The target is the uncharacterized lipoprotein YceB from Escherichia coli.

Target sequence: CNQLTQYTITEQEINQSLAKHNNFSKDIGLPGVADAHIVLTNLTSQIGREEPNKVTLTGDANLDMNSLFGSQKATMKLKLKALPVFDKEKGAIFLKEMEVVDATVQPEKMQTVMQTLLPYLNQALRNYFNQQPAYVLREDGSQGEAMAKKLAKGIEVKPGEIVIPFTD

Starting minibinder sequence: SRAAVRRMARRMRLFRRLLLRAARRDRLNEENVEFVLAIAELFISEATEGWSPEDRRRARERFREYAREIRRYVPINAAYRRAHGGGPPPD

Computed backbone of the complex, before any changes:
């Protein structure tokens, strides 16, 4: 009996949107001298399951590194945390304050490179997710989507879902 | 071999020159210098596998000397840019 007072977005819907629209890539360093190309894959979110009011993301970063002294491919497993925010004007959920909270790298010899990379990667991920919504409401969906764009009063995080209430 | 050692020394001198030039142009700066140096150090270690312990040590020491020079130079260029409206220092 809440369809007139809120809109609910499931974890599965968020994950489908992340998988469909992820295009994060970044070039770091000095091309041709010592550089890395970084691509994210396999992004998956957990909504409010690990911490209240937070989204946890996991994913992989594929690194293609080149230098005057050699080249190497590597992979990182990443754990991220963010604060979901509803932007009423855009009708979209953004993941704000994105931060890498855990990272491991293969092969292990890349650990030092990973440690120097992490602050740069963290900033790039924050910038990307601040500008790219994790989920966009569409008027071709339900009346709840149209109402959320006009009437949303904030955002609530529950295990496995995000709720956009229309009333206080 | 002596040829590989000479090739590495030439590549390290080229690397140094390119990084100093990049620092003057703010393409190498506080945001990326440690990443660039870490990549280079890793691959130098890989490329010198199988060298004598003395040759490996000498290569590492030469690289570390260049890295210290580069780390010192980066903030000098940043300070110059702040004082002079963002342009690189004169040669």
């Amino acid at each position: 009996c809440n369809q007139l007072t809120q809109y609910t977005i499931t974890e599965q819907e968020i994950n489908q949107s992340l998988a469909k629209h992820n295009n994060f890539s970044k070039d770091i360093g000095l091309p041709g001298v010592a550089d890395a190309h970084i691509v994210l894959t396999n992004l998956t979110s957990q909504i409010g399951r690990e911490e209240p009011n937070k989204v946890t993301l996991t994913g992989d970063a594929n690194l293609d590194m080149n230098s005057l002294f050699g080249s190497q491919k590597a992979t990182m497993k990443l754990k991220l945390k963010a604060l979901p925010v509803f932007d009423k004007e855009k009708g979209a959920i953004f993941l704000k304050e994105m931060e890498v909270v855990d990272a491991t790298v293969q092969p292990e010899k890349m650990q030092t490179v990973m440690q120097t990379l992490l602050p740069y990667l963290n900033q790039a991920l924050r910038n990307y997710f601040n500008q790219q919504p994790a989920y966009v409401l569409r008027e071709d969906g339900s009346q709840g989507e149209a109402m959320a764009k006009k009437l949303a009063k904030g955002i609530e995080v529950k295990p496995g879902e995000i709720v956009i209430p229309f009333t206080d | 071999s002596r040829a590989a050692v000479r090739r590495m020394a030439r590549r390290m001198r080229l690397f140094r020159r390119l990084l100093l030039r990049a620092a003057r142009r703010d393409r190498l700066n506080e945001e990326n210098v440690e990443f660039v140096l870490a990549i280079a150090e890793l691959f130098i270690s890989e490329a010198t596998e199988g060298w004598s312990p003395e040759d490996r040590r000498r290569a590492r020491e030469r690289f570390r000397e260049y890295a210290r020079e580069i780390r010192r130079y980066v903030p000098i260029n940043a300070a110059y840019r702040r004082a002079h409206g963002g342009g690189p220092p004169p040669d």

All structures and binding outcomes described here were computed, and none was measured.

## Variant 1: I39L

The replacement I39L left predicted binding about level with that of the parent, the best design so far. In the binder's second helix, Ile39 lay against target Ala34. Leucine kept that contact and also reached target Asp35, but trading one aliphatic side chain for its isomer made little difference, and it was not kept.

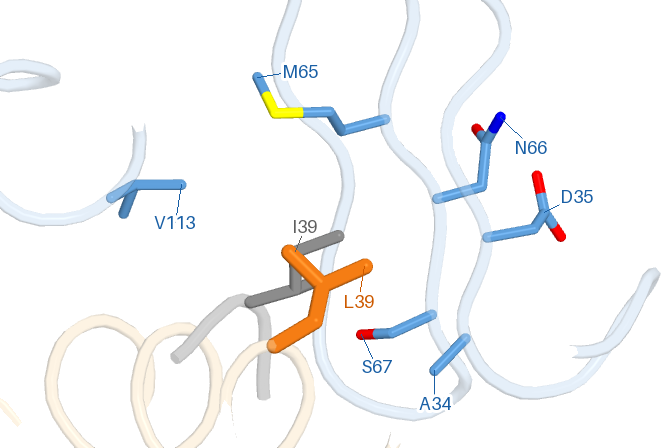
I39L, with the old side chain in gray, the new one in orange and target residues, including Ala34 and Asp35, in blue. The close-ups each come from a single predicted structure, whose polar contacts are dashed; the description keeps to bonds found in a majority of the models.

## Variant 2: A40Y+F43Y+E46W

With A40Y+F43Y+E46W, predicted binding was far weaker, and the parent stayed. All three positions lie in the second helix. Tyr40 reached beyond alanine's sole partner, target Phe69, to hydrogen-bond with the target backbone at Val33 and Leu68. Tyr43 added backbone hydrogen bonds along the surface that phenylalanine had covered. However, Trp46 exchanged a salt bridge to target Lys109 for contact with Gln72, and the binder's first helix lost contacts with target Leu68 and Phe69. The combined bulk may have unseated the binder.

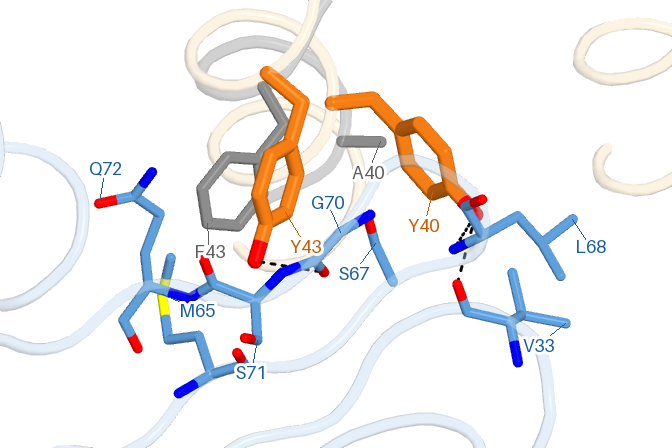
F43Y and A40Y beside target Val33, Met65, Leu68 and Gln72.

## Variant 3: A22L+E34L+E46Q

Computed binding hardly moved with A22L+E34L+E46Q, which was set aside. Leu22 in the first helix touched target Leu30, as alanine had. In the second helix, Leu34 only grazed target Thr116, where glutamate had rested, and neutral Gln46 stayed against target Lys109 without the salt bridge. That bridge therefore seemed dispensable, at least in this combination.

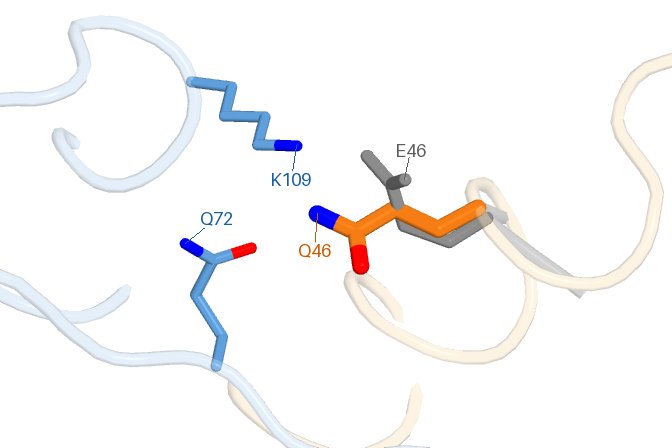
E46Q near target Gln72 and Lys109.

## Variant 4: E34Q

E34Q was expected to have little effect on affinity and was not retained. Glutamine lay against target Thr116 just as glutamate had, suggesting that this second-helix contact did not depend on a negative charge.

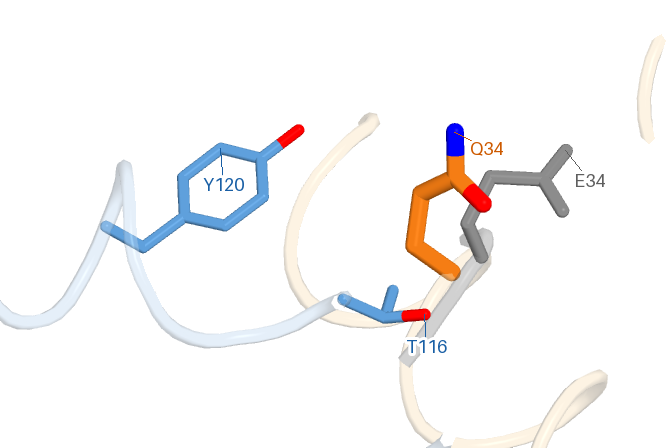
E34Q with target Thr116 and Tyr120.

## Variant 5: L42F

Predicted affinity increased with L42F, and this variant became the parent. Leu42, in the second helix, had contacted Met110 and Val113 on a helical part of the target. Phenylalanine kept both and extended to target Lys109, while binder Phe35 added contacts with target Gly29 and Thr116. The broader ring probably covered more of this nonpolar patch, to which the hydrocarbon stem of a lysine can contribute.

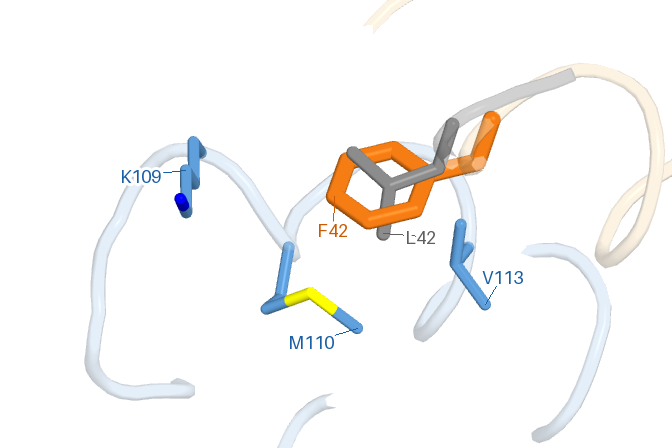
L42F beside target Lys109, Met110 and Val113.

## Variant 6: I44M

I44M came out level with the new parent in the prediction and was dropped. Both the branched isoleucine and the more flexible methionine reached from the second helix to target Phe69, and the longer side chain found no additional partner.

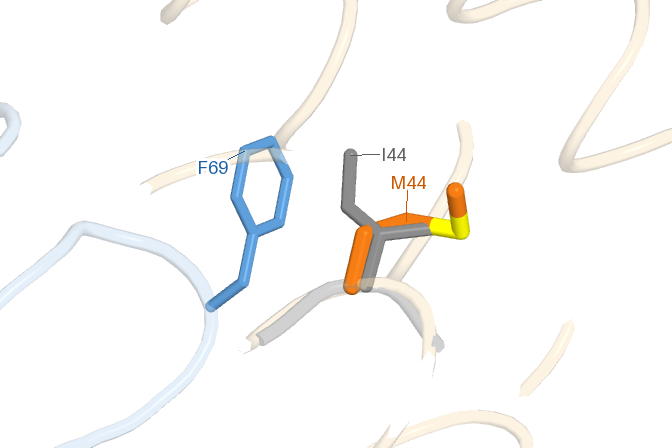
I44M next to target Phe69.

## Variant 7: I44T

Under I44T, predicted affinity was essentially unchanged, so the parent kept isoleucine. Threonine, though smaller and more polar, still touched target Phe69. Binder position 44 apparently did not require a large hydrophobic side chain.

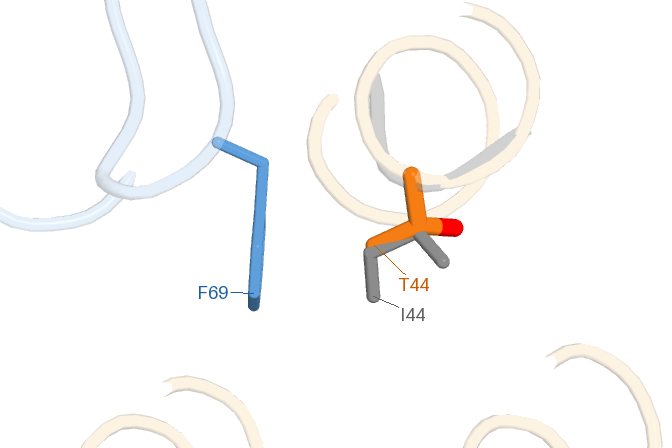
I44T next to target Phe69.

## Variant 8: L28F

L28F made no appreciable difference to computed binding and was not carried forward. From the loop between the binder's first two helices, phenylalanine met target Leu30, as leucine had. The larger ring reached nothing new.

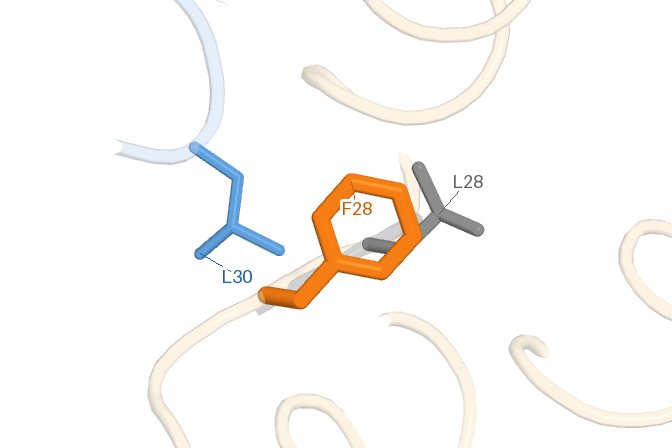
L28F with target Leu30.

## Variant 9: E31W

With E31W, predicted binding stayed about the same, and the parent was retained. Glu31 in the binder's loop had made a backbone hydrogen bond to target Tyr120, whereas tryptophan lay across target Pro119, Tyr120 and Gln123. Binder Leu28 and Val36 meanwhile lost touch with target Leu30, which may have offset the added surface.

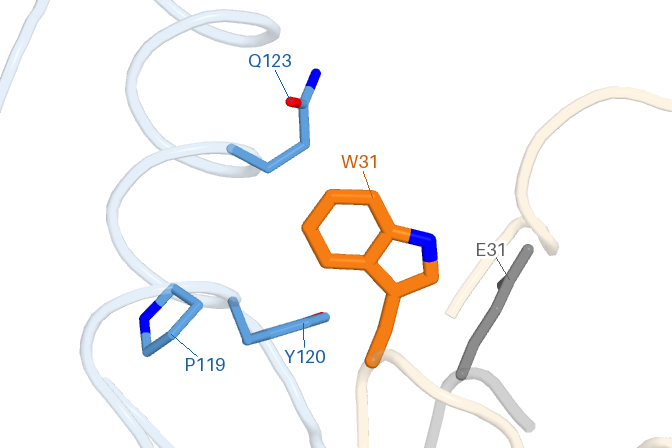
E31W beside target Pro119, Tyr120 and Gln123.

## Variant 10: F15R+R27A+I44Y

F15R+R27A+I44Y came out far behind in the prediction and was discarded. Phe15 in the first helix had nestled among target Val33, Leu68 and Phe69. Arginine hydrogen-bonded to the Leu68 backbone but kept only the packing against Phe69, a residue that binder Met8, Arg11 and Met12 no longer touched. Ala27 in the loop and Tyr44 in the second helix preserved contacts with target Leu30 and Phe69, respectively. Placing a charge in a hydrophobic cluster was a plausible cause, although F15R was not tested alone.

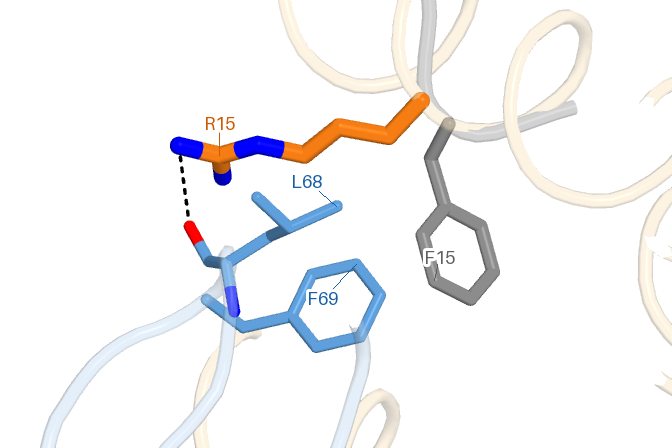
F15R near target Leu68 and Phe69, with the old binder laid onto the new pose.

## Variant 11: L18Y+R27K+I39Y

Computed binding went down with L18Y+R27K+I39Y, and none of the three was kept. Tyr18 in the first helix added target Leu30 to leucine's contact with Val33, while Lys27 in the loop largely lost arginine's hold on Leu30. Tyr39 retained isoleucine's partners, target Ala34, Asp35 and Met65, reached several more and hydrogen-bonded to the target backbone at Asp35 and Asn66. These richer contacts did not explain the decline.

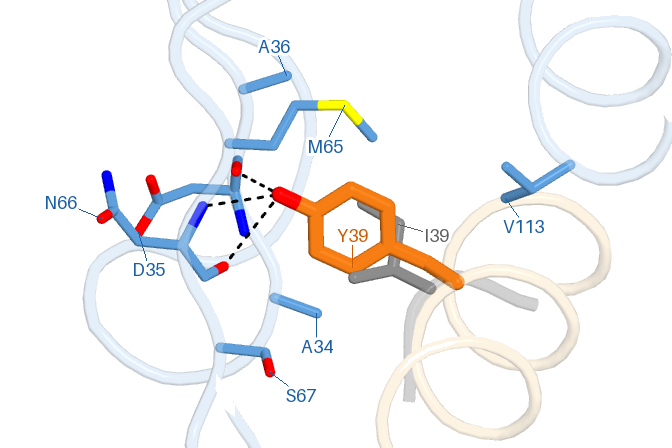
I39Y among target Ala34, Asp35, Met65 and Asn66.

## Variant 12: F15I+L28V+I44K

The combination F15I+L28V+I44K was expected to reduce affinity, so the parent stood. Each position kept its target partners: Val33, Leu68 and Phe69 for binder Ile15, Leu30 for binder Val28, and Phe69 for binder Lys44. Isoleucine may have filled the hydrophobic cluster less fully than phenylalanine, or lysine's charge may have been unwelcome beside it, but the contacts could not distinguish these possibilities.

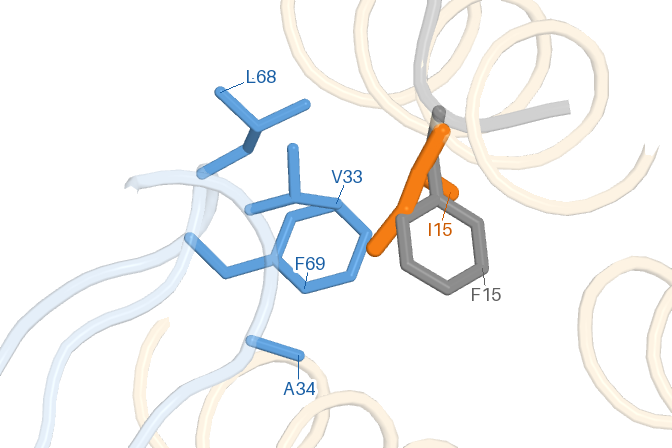
F15I with target Val33, Ala34, Leu68 and Phe69.

## Variant 13: N32F

Predicted affinity held steady with N32F, which was not adopted. Asn32 in the binder's loop had only brushed target Tyr120. Phenylalanine settled against target Gly29 and Tyr120, with a backbone hydrogen bond to the latter. Because binder Phe35 and Val36 both lost Gly29, the ring may mostly have redistributed existing packing.

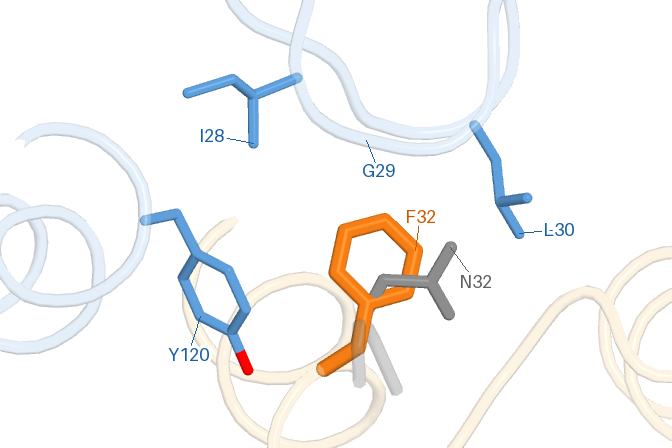
N32F near target Gly29 and Tyr120.

## Variant 14: R11E+F35V+F43Y

For R11E+F35V+F43Y, predicted binding was weaker, and the set was rejected. Glu11 reversed a charge in the first helix but still touched target Phe69, while binder Met8 and Met12 lost that contact. In the second helix, Val35 kept target Ile28, Leu117 and Tyr120 but gave up Gly29, Ala36 and Thr116. Tyr43 again added hydrogen bonds to the target backbone. Its presence here and in variant 2 hinted that the hydroxyl cost more to bury than it repaid, though neither variant isolated it.

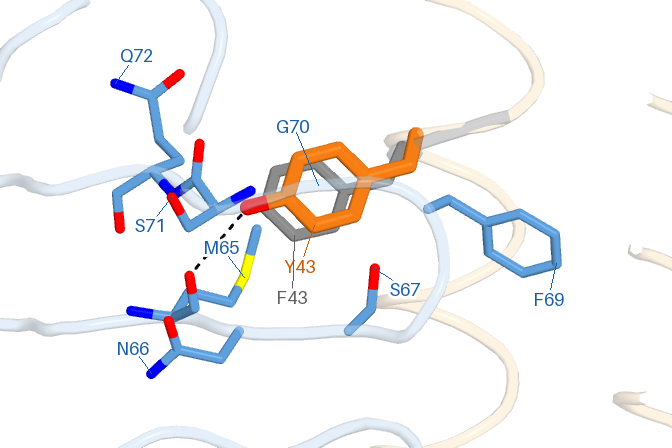
F43Y alongside target Met65, Phe69, Ser71 and Gln72.

## Variant 15: M8H+V36I+F42Y

M8H+V36I+F42Y roughly tied with the parent in the prediction and went no further. His8 in the first helix preserved the contact with target Phe69, and Ile36 in the second preserved those with target Gly29 and Leu30. Tyr42 stayed on target Lys109 and Met110, lost Val113 and formed a hydrogen bond to Gln72. Either aromatic ring thus appeared acceptable at this position.

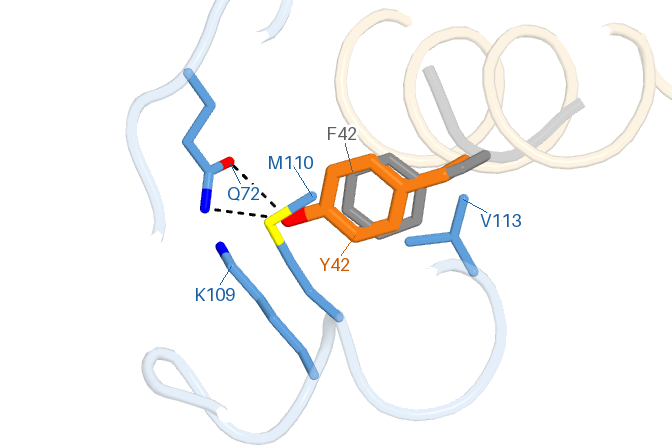
F42Y with target Gln72, Lys109, Met110 and Val113.

## Variant 16: F42E

Predicted affinity decreased with F42E, so phenylalanine remained. Glutamate still touched target Met110 and Val113, but it formed no salt bridge with Lys109 and lost that contact, as did binder Glu46. A carboxylate was probably a poor match for this largely nonpolar patch, despite the positive charge nearby.

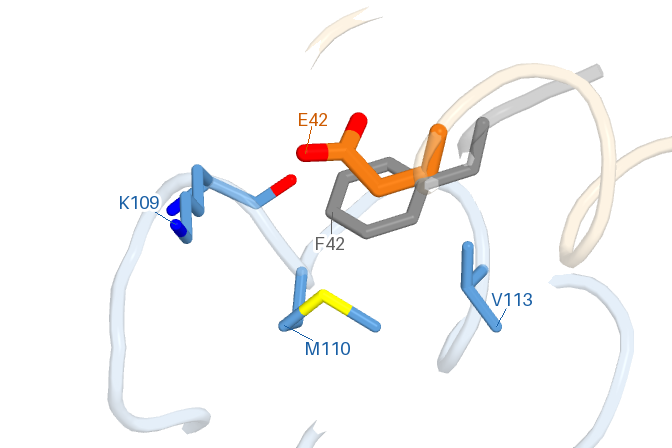
F42E beside target Lys109, Met110 and Val113.

## Variant 17: M12L+F35V+I44T

M12L+F35V+I44T came out slightly ahead in the prediction and became the parent. Leu12 in the first helix and Thr44 in the second both maintained contact with target Phe69. Val35 gave up target Gly29 and Ala36 but held Ile28, Thr116, Leu117 and Tyr120, while binder Phe42 gained target Met65 and Gln72. Smaller side chains may have let the second helix settle differently, but no single replacement could be credited, and I44T alone had been neutral.

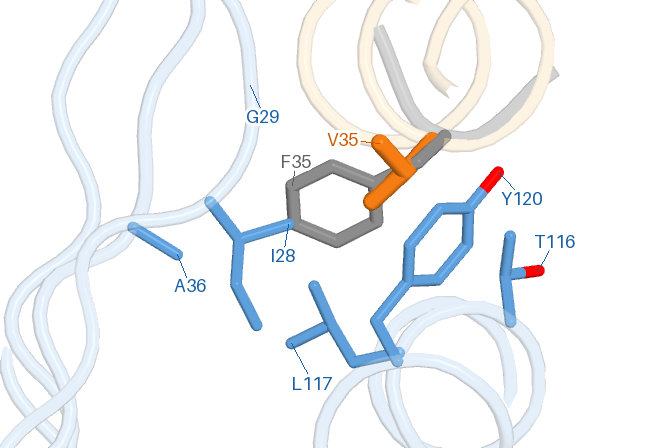
F35V among target Ile28, Thr116, Leu117 and Tyr120.

## Variant 18: V35L+F43A+I76E

Little changed in computed binding with V35L+F43A+I76E, and the parent was kept. Leu35 lost target Thr116, retained valine's other partners and added a backbone hydrogen bond to target Tyr120. Position 76, in the binder's third helix, had no lasting contact before or after. Phe43 had spread over much of the target from Met65 to Gln72, whereas alanine touched only Phe69. The ring's broad footprint apparently contributed less than its size suggested.

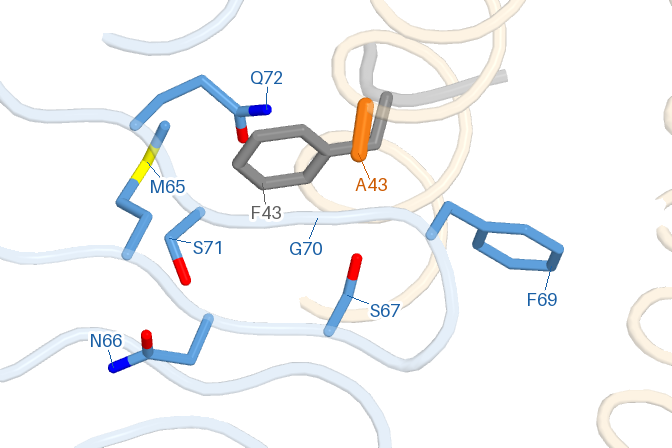
F43A opposite target Met65, Ser67, Phe69 and Gln72.

## Variant 19: R27E+E31G+F43A

Computed binding went up slightly with R27E+E31G+F43A, and all three were carried forward. In the binder's loop, Glu27 only skimmed target Leu30, where arginine had rested. Gly31 preserved the backbone hydrogen bond to target Tyr120, which requires no binder side chain. Ala43 again kept only target Phe69, while binder Ile39 gained target Ala36 and binder Ala40 regained Phe69. A closer fit of the second helix was possible, but the contacts did not clearly account for the small gain.

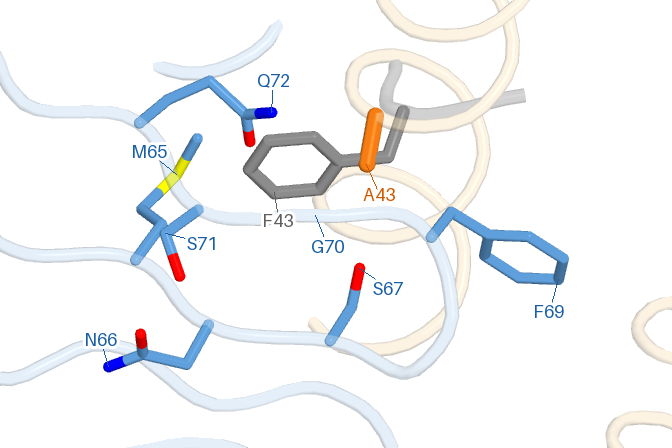
F43A with target Met65, Asn66, Phe69 and Gln72.

## The final design and the target's preferences

Variant 19 was the best design overall. It carried M12L+R27E+E31G+F35V+L42F+F43A+I44T, its interface was modelled with confidence, and its predicted binding was far stronger than that of the starting design.

Final sequence: SRAAVRRMARRLRLFRRLLLRAARRDELNEGNVEVVLAIAEFATSEATEGWSPEDRRRARERFREYAREIRRYVPINAAYRRAHGGGPPPD

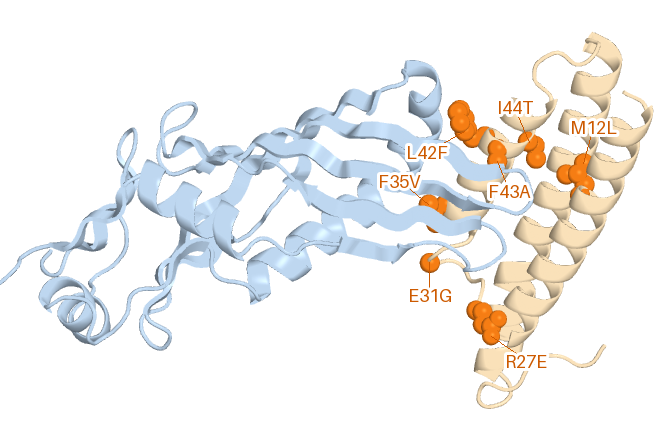
The final complex, with the target in pale blue, the binder in pale orange and side chains that differ from the start as orange spheres.

The predictions favored a mostly hydrophobic face built from two binder helices. On the first, positions 8, 11, 12, 14 and 15 gathered around target Leu68 and Phe69, while 18, 19 and 22 met target Val33 or Leu30. Phe15 appeared worth preserving, although it was only ever replaced in combinations.

On the second helix, the clearest preference was for an aromatic ring at position 42, facing target Lys109, Met110 and Val113. Valine sufficed at position 35 against target Ile28, Leu117 and Tyr120, and isoleucine or leucine suited position 39 beside target Ala34. Small side chains served at 40, 43 and 44 around target Phe69. In the binder's loop, single aromatic replacements at 28, 31 and 32 brought no predicted benefit.

The predictions argued against glutamate at binder position 42. Less certainly, since these came in combinations, they also disfavored arginine or isoleucine at 15 and tyrosine at 39, 40 or 43, even when it added hydrogen bonds to the target backbone. On the whole they favored aromatic rings at 15 and 42, supported by compact, mostly nonpolar side chains.